Redesigning a nanobody against a bacterial helix-turn-helix regulator

The most distinctive residue of this site is an aspartate: a negative charge on a helix, with an arginine and a leucine only a few positions further along the chain. A binder that settles here has to answer that charge and also find something greasy to lean on. The target is a helix-turn-helix transcriptional regulator from Fusobacteriaceae, a protein of the kind that binds DNA to control genes, and the sequence shown may be one domain of it. The binder is a nanobody, which meets its target through three loops, CDR1, CDR2 and CDR3.

Target sequence: MNLYNAMKKELTNKNLTQSDLSRLLEQDRQTVNKHLKKWEKGGIPTITLLKKWCIAIGCDYKNFLKYL
Starting nanobody: QVQLVESGGGSVQAGGSLRLSCAASGNISSFYVFGWFRQAPGKEREGVAALLTGIRKTYYADSVKGRFTVSLDNAKNTVYLQMNSLKPEDTALYYCAAPKGFYGSSYLSSGAYNYWGQGTQVTVSA

Structure prediction before any mutation:
Amino acid sequence: MNLYNAMKKELTNKNLTQSDLSRLLEQDRQTVNKHLKKWEKGGIPTITLLKKWCIAIGCDYKNFLKYL
Amino acid sequence: QVQLVESGGGSVQAGGSLRLSCAASGNISSFYVFGWFRQAPGKEREGVAALLTGIRKTYYADSVKGRFTVSLDNAKNTVYLQMNSLKPEDTALYYCAAPKGFYGSSYLSSGAYNYWGQGTQVTVSA
């Protein structure tokens, strides 16, 4: 399981859409989708970016460290 | 540390309304999500409503949709549960809750919450 699949699972469990993420992160949907596409292809975020996403949805970022 | 104190419970006849309040000792908006739960005698605690504080997105159990509304007043550091069209089956001890850390579940799952109030009783008579 890569970061994309792990994050997608959390969003599904929480019924959060990309539009919800855009609002929570205060970023446009193109930027949110760009990050997701990068991670889908095996790219990884900075720790700062991962923390920002996790705070936005209420997750502990430490649960995602194994995918970096 | 965070303390949560519920109030506003009471007895009403079916069809009536109550507004529950949950006051927090800390900054309530610092929690990513805030939940309302209830437990009737002999039943498991069940999720009723949740509020995602950053964007004010709300979640409701199917049994209360259209009747209950969760909201947040940052100035008063208080979360509310407005309960309309109450039914006898809504009779329960109602809790507010906040997570300590959250992973792998929906916002209506009681197992995802670590901070709990003492509860406030709601009794709805026929």
């Amino acid at each position: 399981m890569n970061l994309y699949n792990a994050m997608k699972k959390e969003l599904t469990n929480k019924n959060l859409t990309q539009s919800d993420l855009s609002r929570l992160l205060e970023q446009d949907r193109q930027t949110v989708n760009k990050h997701l596409k990068k991670w889908e292809k095996g790219g990884i975020p900075t720790i700062t970016l991962l923390k920002k996403w996790c705070i936005a949805i209420g997750c502990d970022y430490k649960n995602f460290l194994k995918y970096l | 540390q965070v303390q949560l104190v519920e109030s506003g419970g009471g007895s009403v006849q079916a069809g009536g309304s109550l507004r529950l309040s949950c006051a927090a000792s800390g900054n309530i908006s610092s929690f990513y999500v805030f939940g309302w739960f209830r437990q009737a005698p002999g039943k498991e605690r069940e999720g009723v409503a949740a509020l995602l504080t950053g964007i004010r997105k709300t979640y409701y159990a199917d049994s209360v949709k259209g009747r209950f509304t969760v909201s947040l007043d940052n100035a008063k550091n208080t979360v509310y549960l407005q309960m309309n069209s109450l039914k006898p089956e809504d009779t329960a001890l109602y809790y507010c809750a906040a997570p300590k850390g959250f992973y792998g579940s929906s916002y209506l799952s009681s197992g995802a919450y670590n901070y709990w109030g003492q509860g406030t009783q709601v009794t709805v008579s026929a």

Residues are numbered sequentially along each chain as shown, not by an antibody scheme. Every structure and every binding effect described here is computed; none is measured.

The aspartate is D20, and its neighbours are R23 and L24. In the starting model, CDR2 covers this patch: binder K57 forms a salt bridge with D20, binder I55 packs on D20, R23 and L24, and binder Y59 packs on K14. From CDR3, Y103 reaches E10, N63 and F64, while Y107 packs on K14. Y32 in CDR1 packs on G58. Each design below is compared with the parent, the best design so far, and its mutations carry forward only if it replaces that parent.

The first design carries I55V in CDR2, and it is expected to reduce affinity sharply. I55 of the parent packs on target D20, R23 and L24, and its backbone H-bonds to R23. With V55 the model finds no settled placement, so no new contacts can be read. Valine is slightly smaller, and perhaps fills this patch less well. The parent is unchanged.

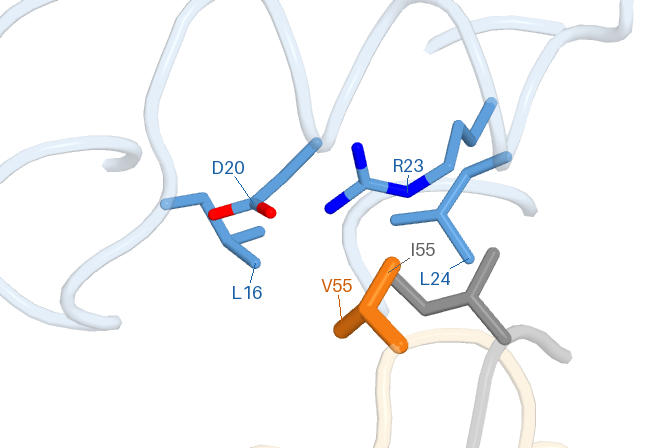
Close-up of I55V, with the old side chain in gray, the new one in orange and target residues L16, D20, R23 and L24 in blue. The close-ups each come from a single predicted structure, whose polar contacts are dashed; the discussion ignores those that don't recur across predictions.

Next to it in CDR2, R56D is also expected to reduce affinity by a wide margin. R56 has no steady contact with the target, and the complex with D56 is not modelled with any confidence. The mutation turns a positive charge into a negative one, but the contacts don't show why that costs so much. The starting design remains the parent.

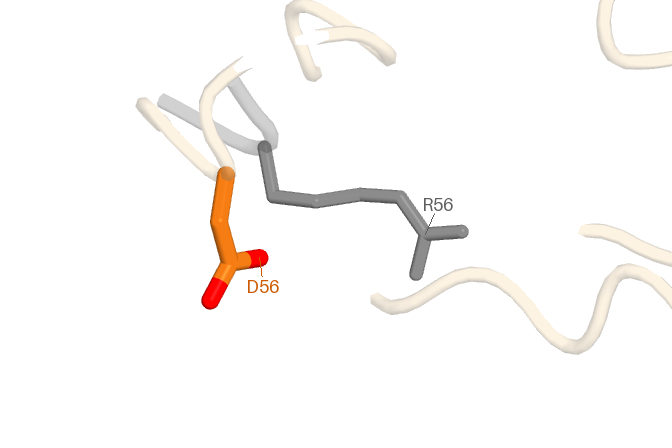
Close-up of R56D, where no target residue is close enough to be drawn.

L52G, at the start of the same loop, gives another design expected to reduce affinity severely. L52 only grazes target L16, and G52 leaves the complex without a reliable pose. Glycine removes the whole greasy side chain, yet so light a contact hardly accounts for a loss this large. L52 stays.

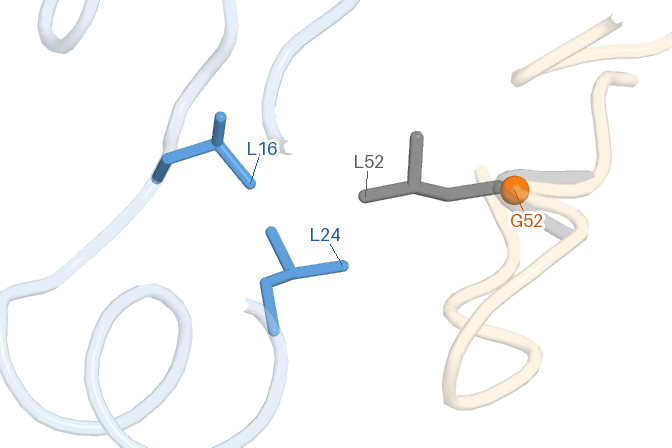
Close-up of L52G, laid onto the earlier design's pose, with target residues L16 and L24.

The next design joins two mutations, T53V in CDR2 and G101E in CDR3. T53V/G101E is expected to enhance affinity greatly, and it becomes the parent. Neither position holds the target steadily, before or after. The visible change is at Y32, whose side chain now H-bonds to the backbone of target A56 and I57 and packs on A56. In exchange, F102 no longer packs on K14 and the backbone of S105 loses its H-bond to K14. The Y32 contacts may explain the gain, but the pair can't be split, so neither mutation earns the credit alone.

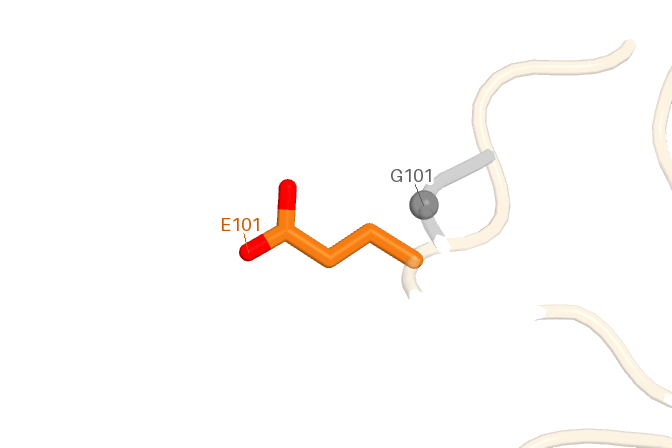
Close-up of G101E, with the old binder laid onto the new pose and no target residue close enough to be drawn.

With V53 and E101 in place, S106N in CDR3 is expected to leave affinity about where it was. S106 makes no steady contact, and N106 adds only a light touch on target N13. A polar residue replaces a polar residue at the edge of the interface, which fits so small an effect. The mutation is not carried forward.

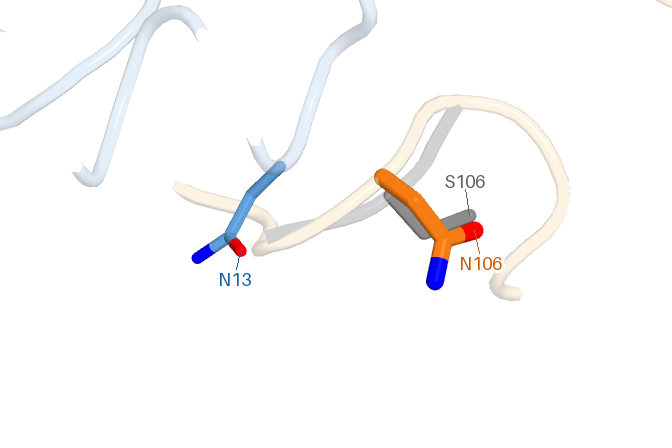
Close-up of S106N, with target residue N13.

One position earlier, S105G is expected to reduce affinity sharply. The residue itself hardly changes its role: S105 and G105 both lightly touch target N13 and K14. Elsewhere, K57 gains packing on L16, Y59 on K14 and F102 on the target's I55, but Y32 loses all its contacts with A56 and I57. The likely reading is that these gains don't make up for Y32. S105 is kept.

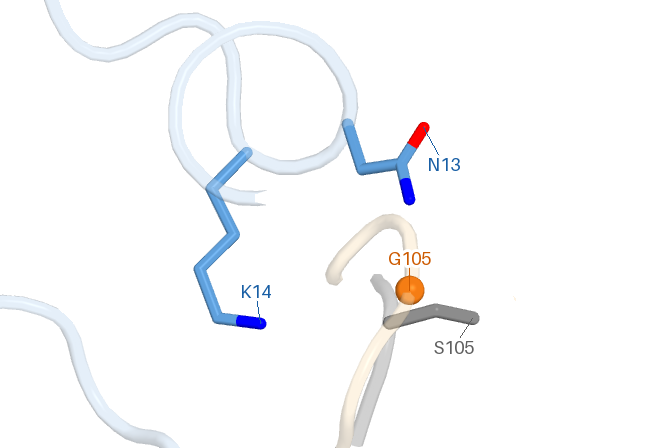
Close-up of S105G, with target residues N13 and K14.

L52 comes up again, this time as L52A, and the design is expected to reduce affinity heavily. In the present parent, L52 packs on target L24. A52 yields no dependable pose, so its contacts can't be compared. Alanine is still nonpolar but much smaller, and may offer too little greasy surface. The parent keeps its leucine.

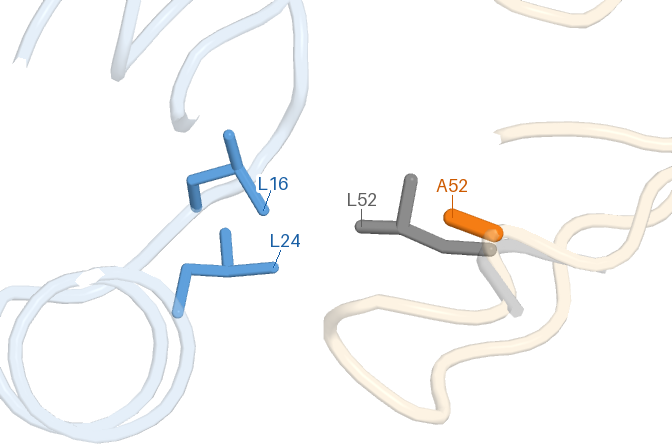
Close-up of L52A, laid onto the earlier design's pose, with target residues L16 and L24.

In CDR3, Y103L is expected to reduce affinity by a large amount. Y103 of this parent packs on target C59 and D60; L103 keeps only D60. Y32 again gives up its H-bonds to the backbone of A56 and I57 and its packing on A56. Leucine is greasy but lacks the aromatic ring, which probably matters beside this loop. Y103 stays.

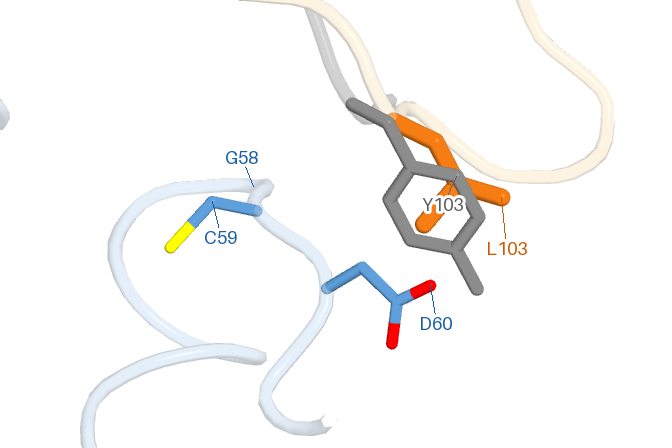
Close-up of Y103L, with target residues G58, C59 and D60.

G54K, in CDR2, is expected to enhance affinity, and K54 joins the parent. G54 has no steady contact. K54 forms a salt bridge with target E26, packs on E26 and L24, and H-bonds through its side chain to the backbone of L24. L52 loses its packing on L24. A positive side chain facing a negative one is the plausible source of the gain.

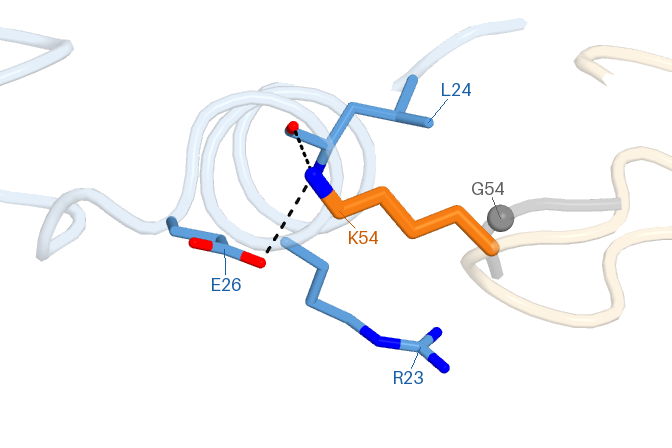
Close-up of G54K, with target residues R23, L24 and E26.

V33A lies in CDR1, beside Y32. This design, too, is expected to enhance affinity, and A33 is carried forward. Neither V33 nor A33 touches the target steadily. The changes are nearby: the backbone of G104 gains an H-bond with the backbone of target G58, while the side chain of Y32 loses its own H-bond to that backbone. One bond replaces another, so the contacts explain the improvement only in part.

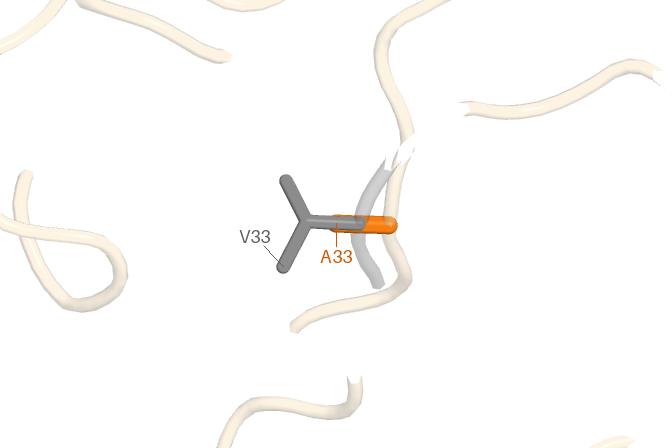
Close-up of V33A, where no target residue is close enough to be drawn.

Two CDR3 mutations come together in F102D/Y107R, which is expected to reduce affinity drastically. F102 packs on target G58; Y107 packs on K14 and H-bonds through its side chain to the backbone of I57. The changed design has no trustworthy pose. R107 would bring a positive charge towards the positive K14, a possible reason, though the design can't say which mutation does the harm. Both original residues remain.

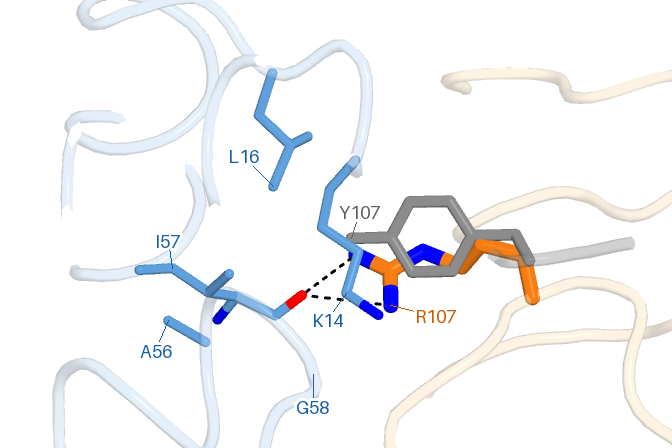
Close-up of Y107R, with target residues K14, L16, A56, I57 and G58.

K54P revisits the lysine in CDR2 and is expected to reduce affinity, though less severely than many of the changes so far. P54 still packs on target L24 but loses the salt bridge and packing with E26 and the H-bond to the backbone of L24. Y32 regains its H-bond to the backbone of G58 and L52 packs on L24, while Y59 lets go of K14. Proline has no charge to offer E26, which probably accounts for much of the loss. K54 stays.

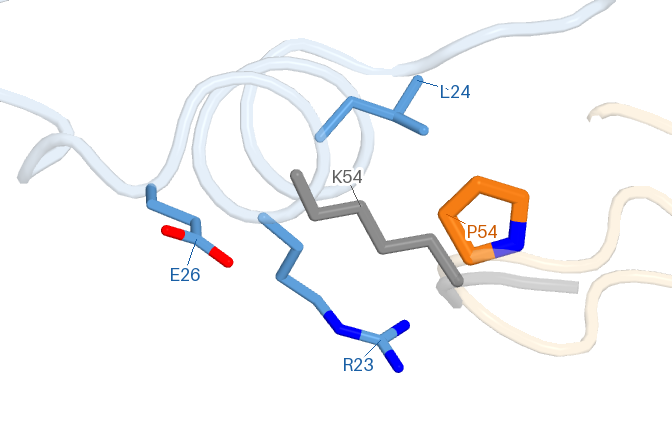
Close-up of K54P, with target residues R23, L24 and E26.

The other CDR2 lysine changes in K57E, and this is expected to reduce affinity severely. K57 forms a salt bridge with target D20, packs on it, and H-bonds through its side chain to the backbone of N15. With E57 the model no longer settles on a pose. Glutamate would set a negative charge against D20, and repulsion is the likely cause. The parent is unaltered.

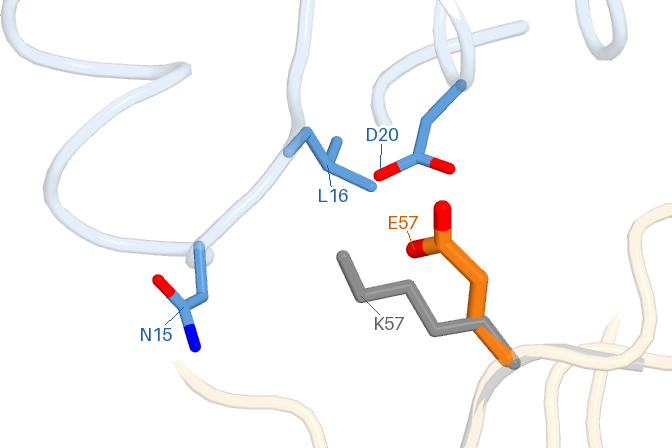
Close-up of K57E, laid onto the earlier design's pose, with target residues N15, L16 and D20.

Y59N/F102Y changes CDR2 and CDR3 at once, and is expected to reduce affinity strongly. Y59 packs on target K14 and H-bonds to its backbone; N59 H-bonds to N15 instead. Y102 packs on C59 and D60 as well as G58. L52 packs on L24, and the backbones of Y103 and S105 gain H-bonds to K14, but Y32 loses A56 and I57. That loss may outweigh the gains, though the two mutations can't be judged separately. Neither is kept.

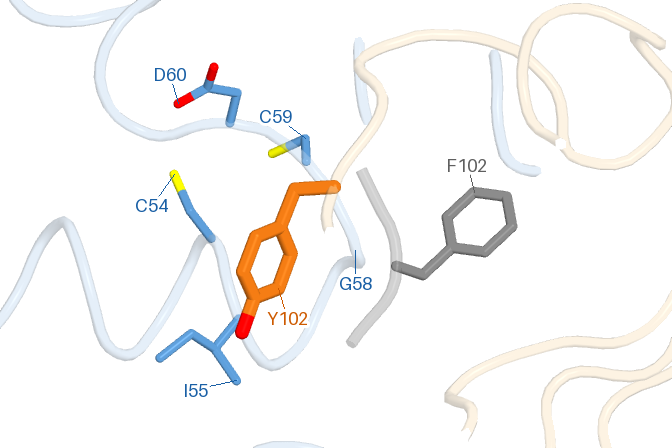
Close-up of F102Y, with target residues C54, I55, G58, C59 and D60.

In G104N, a CDR3 glycine acquires a side chain, and the design is expected to reduce affinity greatly. The backbone of G104 H-bonds to target K14 and to the backbone of G58. N104 replaces these with packing on E10 and C59 and a side-chain H-bond to the backbone of D60. L52 packs on L24, Y59 on N15 and F102 on the target's I55, yet Y32 is pulled off A56 and I57. The added bulk probably disturbs a close fit. G104 is retained.

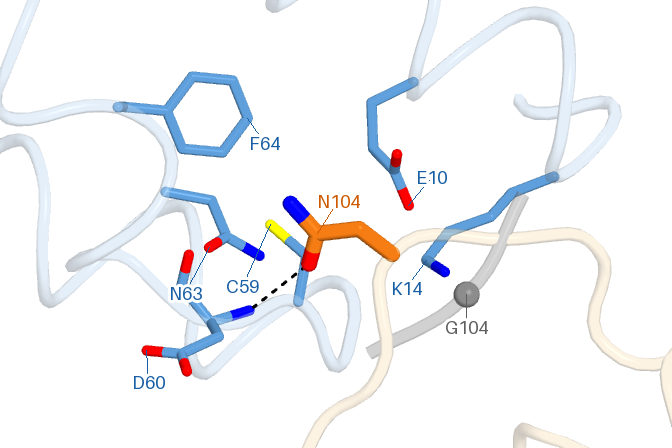
Close-up of G104N, with the old binder laid onto the new pose and target residues E10, K14, C59, D60, N63 and F64.

Y103S returns to the CDR3 tyrosine, and here as well the design is expected to reduce affinity sharply. Y103 packs on target D60. S103 loses that packing, though its backbone H-bonds to K14 and to the backbone of G58. L52 gains L24, and F102 gains the target's I55 and C59, but Y32 loses A56 and I57 once more. Serine is small and has no ring, so it probably can't replace tyrosine's surface. Y103 stays.

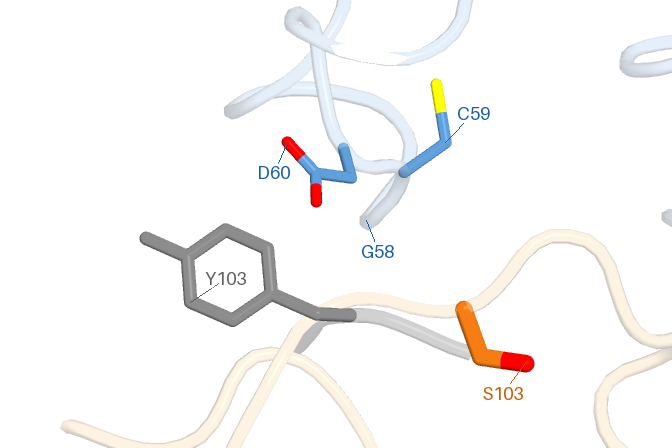
Close-up of Y103S, with target residues G58, C59 and D60.

Y59W/F102N is another pair across CDR2 and CDR3, and it is expected to reduce affinity markedly. W59 keeps the side-chain H-bond to the backbone of target K14 but packs on L16 rather than K14. N102 only skims G58 and C59, where F102 packs on G58. L52 gains L24, and G104 loses its backbone H-bond with G58. Asparagine is polar and lacks a ring, which may weaken the hold on G58, but the share of each mutation is unknown. The parent stands.

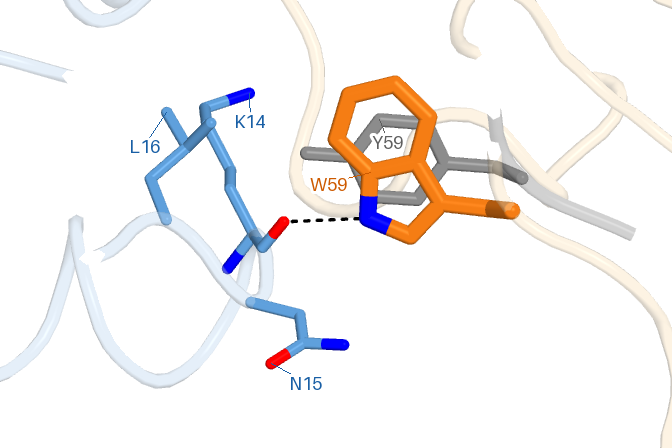
Close-up of Y59W, with target residues K14, N15 and L16.

The best design is therefore the parent that carries T53V, G101E, G54K and V33A. It is expected to bind far more strongly than the starting nanobody, and its modelled interface is a confident one.

Final nanobody: QVQLVESGGGSVQAGGSLRLSCAASGNISSFYAFGWFRQAPGKEREGVAALLVKIRKTYYADSVKGRFTVSLDNAKNTVYLQMNSLKPEDTALYYCAAPKEFYGSSYLSSGAYNYWGQGTQVTVSA

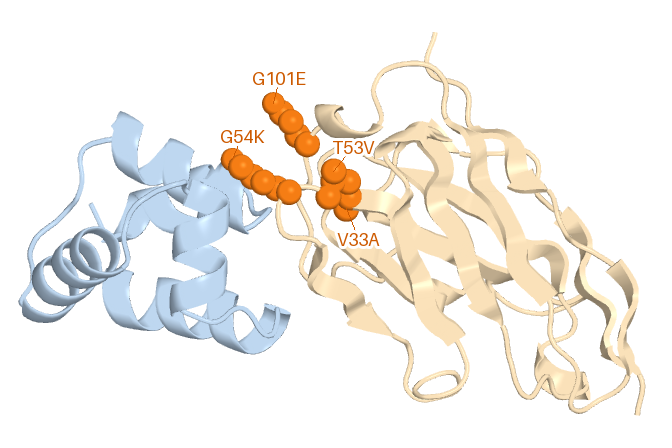
The whole final complex, with the target in pale blue, the binder in pale orange and the side chains that differ from the start as orange spheres.

What does this target want from a binder? The predictions favor positive side chains in CDR2 opposite its acids: K57 for D20 and K54 for E26. Glutamate at 57 is expected to be very costly, and both glycine and proline at 54 are expected to be weaker than lysine. Between them, I55 should stay, since even valine is disfavored. L52 should stay too, as glycine and alanine both fare badly, although the final model shows no steady contact for it. R56 should not become aspartate, for reasons the contacts leave open.

From CDR1, Y32 should be free to reach A56 and I57. It is never mutated here, but each design that loses those contacts is expected to bind much worse. Alanine is favored over valine beside it, at 33.

In CDR3, the predictions favor an aromatic tyrosine at 103 over leucine or serine, glycine at 104 over asparagine, and serine at 105 over glycine. Position 106 tolerates asparagine. Y59, F102 and Y107 are best left as they are, but they change only in pairs, so their separate worth is unsettled. V53 and E101 are likewise favored only together. Above all, avoid putting a negative charge opposite D20, trimming the greasy side chains of CDR2, or making CDR3 changes that cost Y32 its place.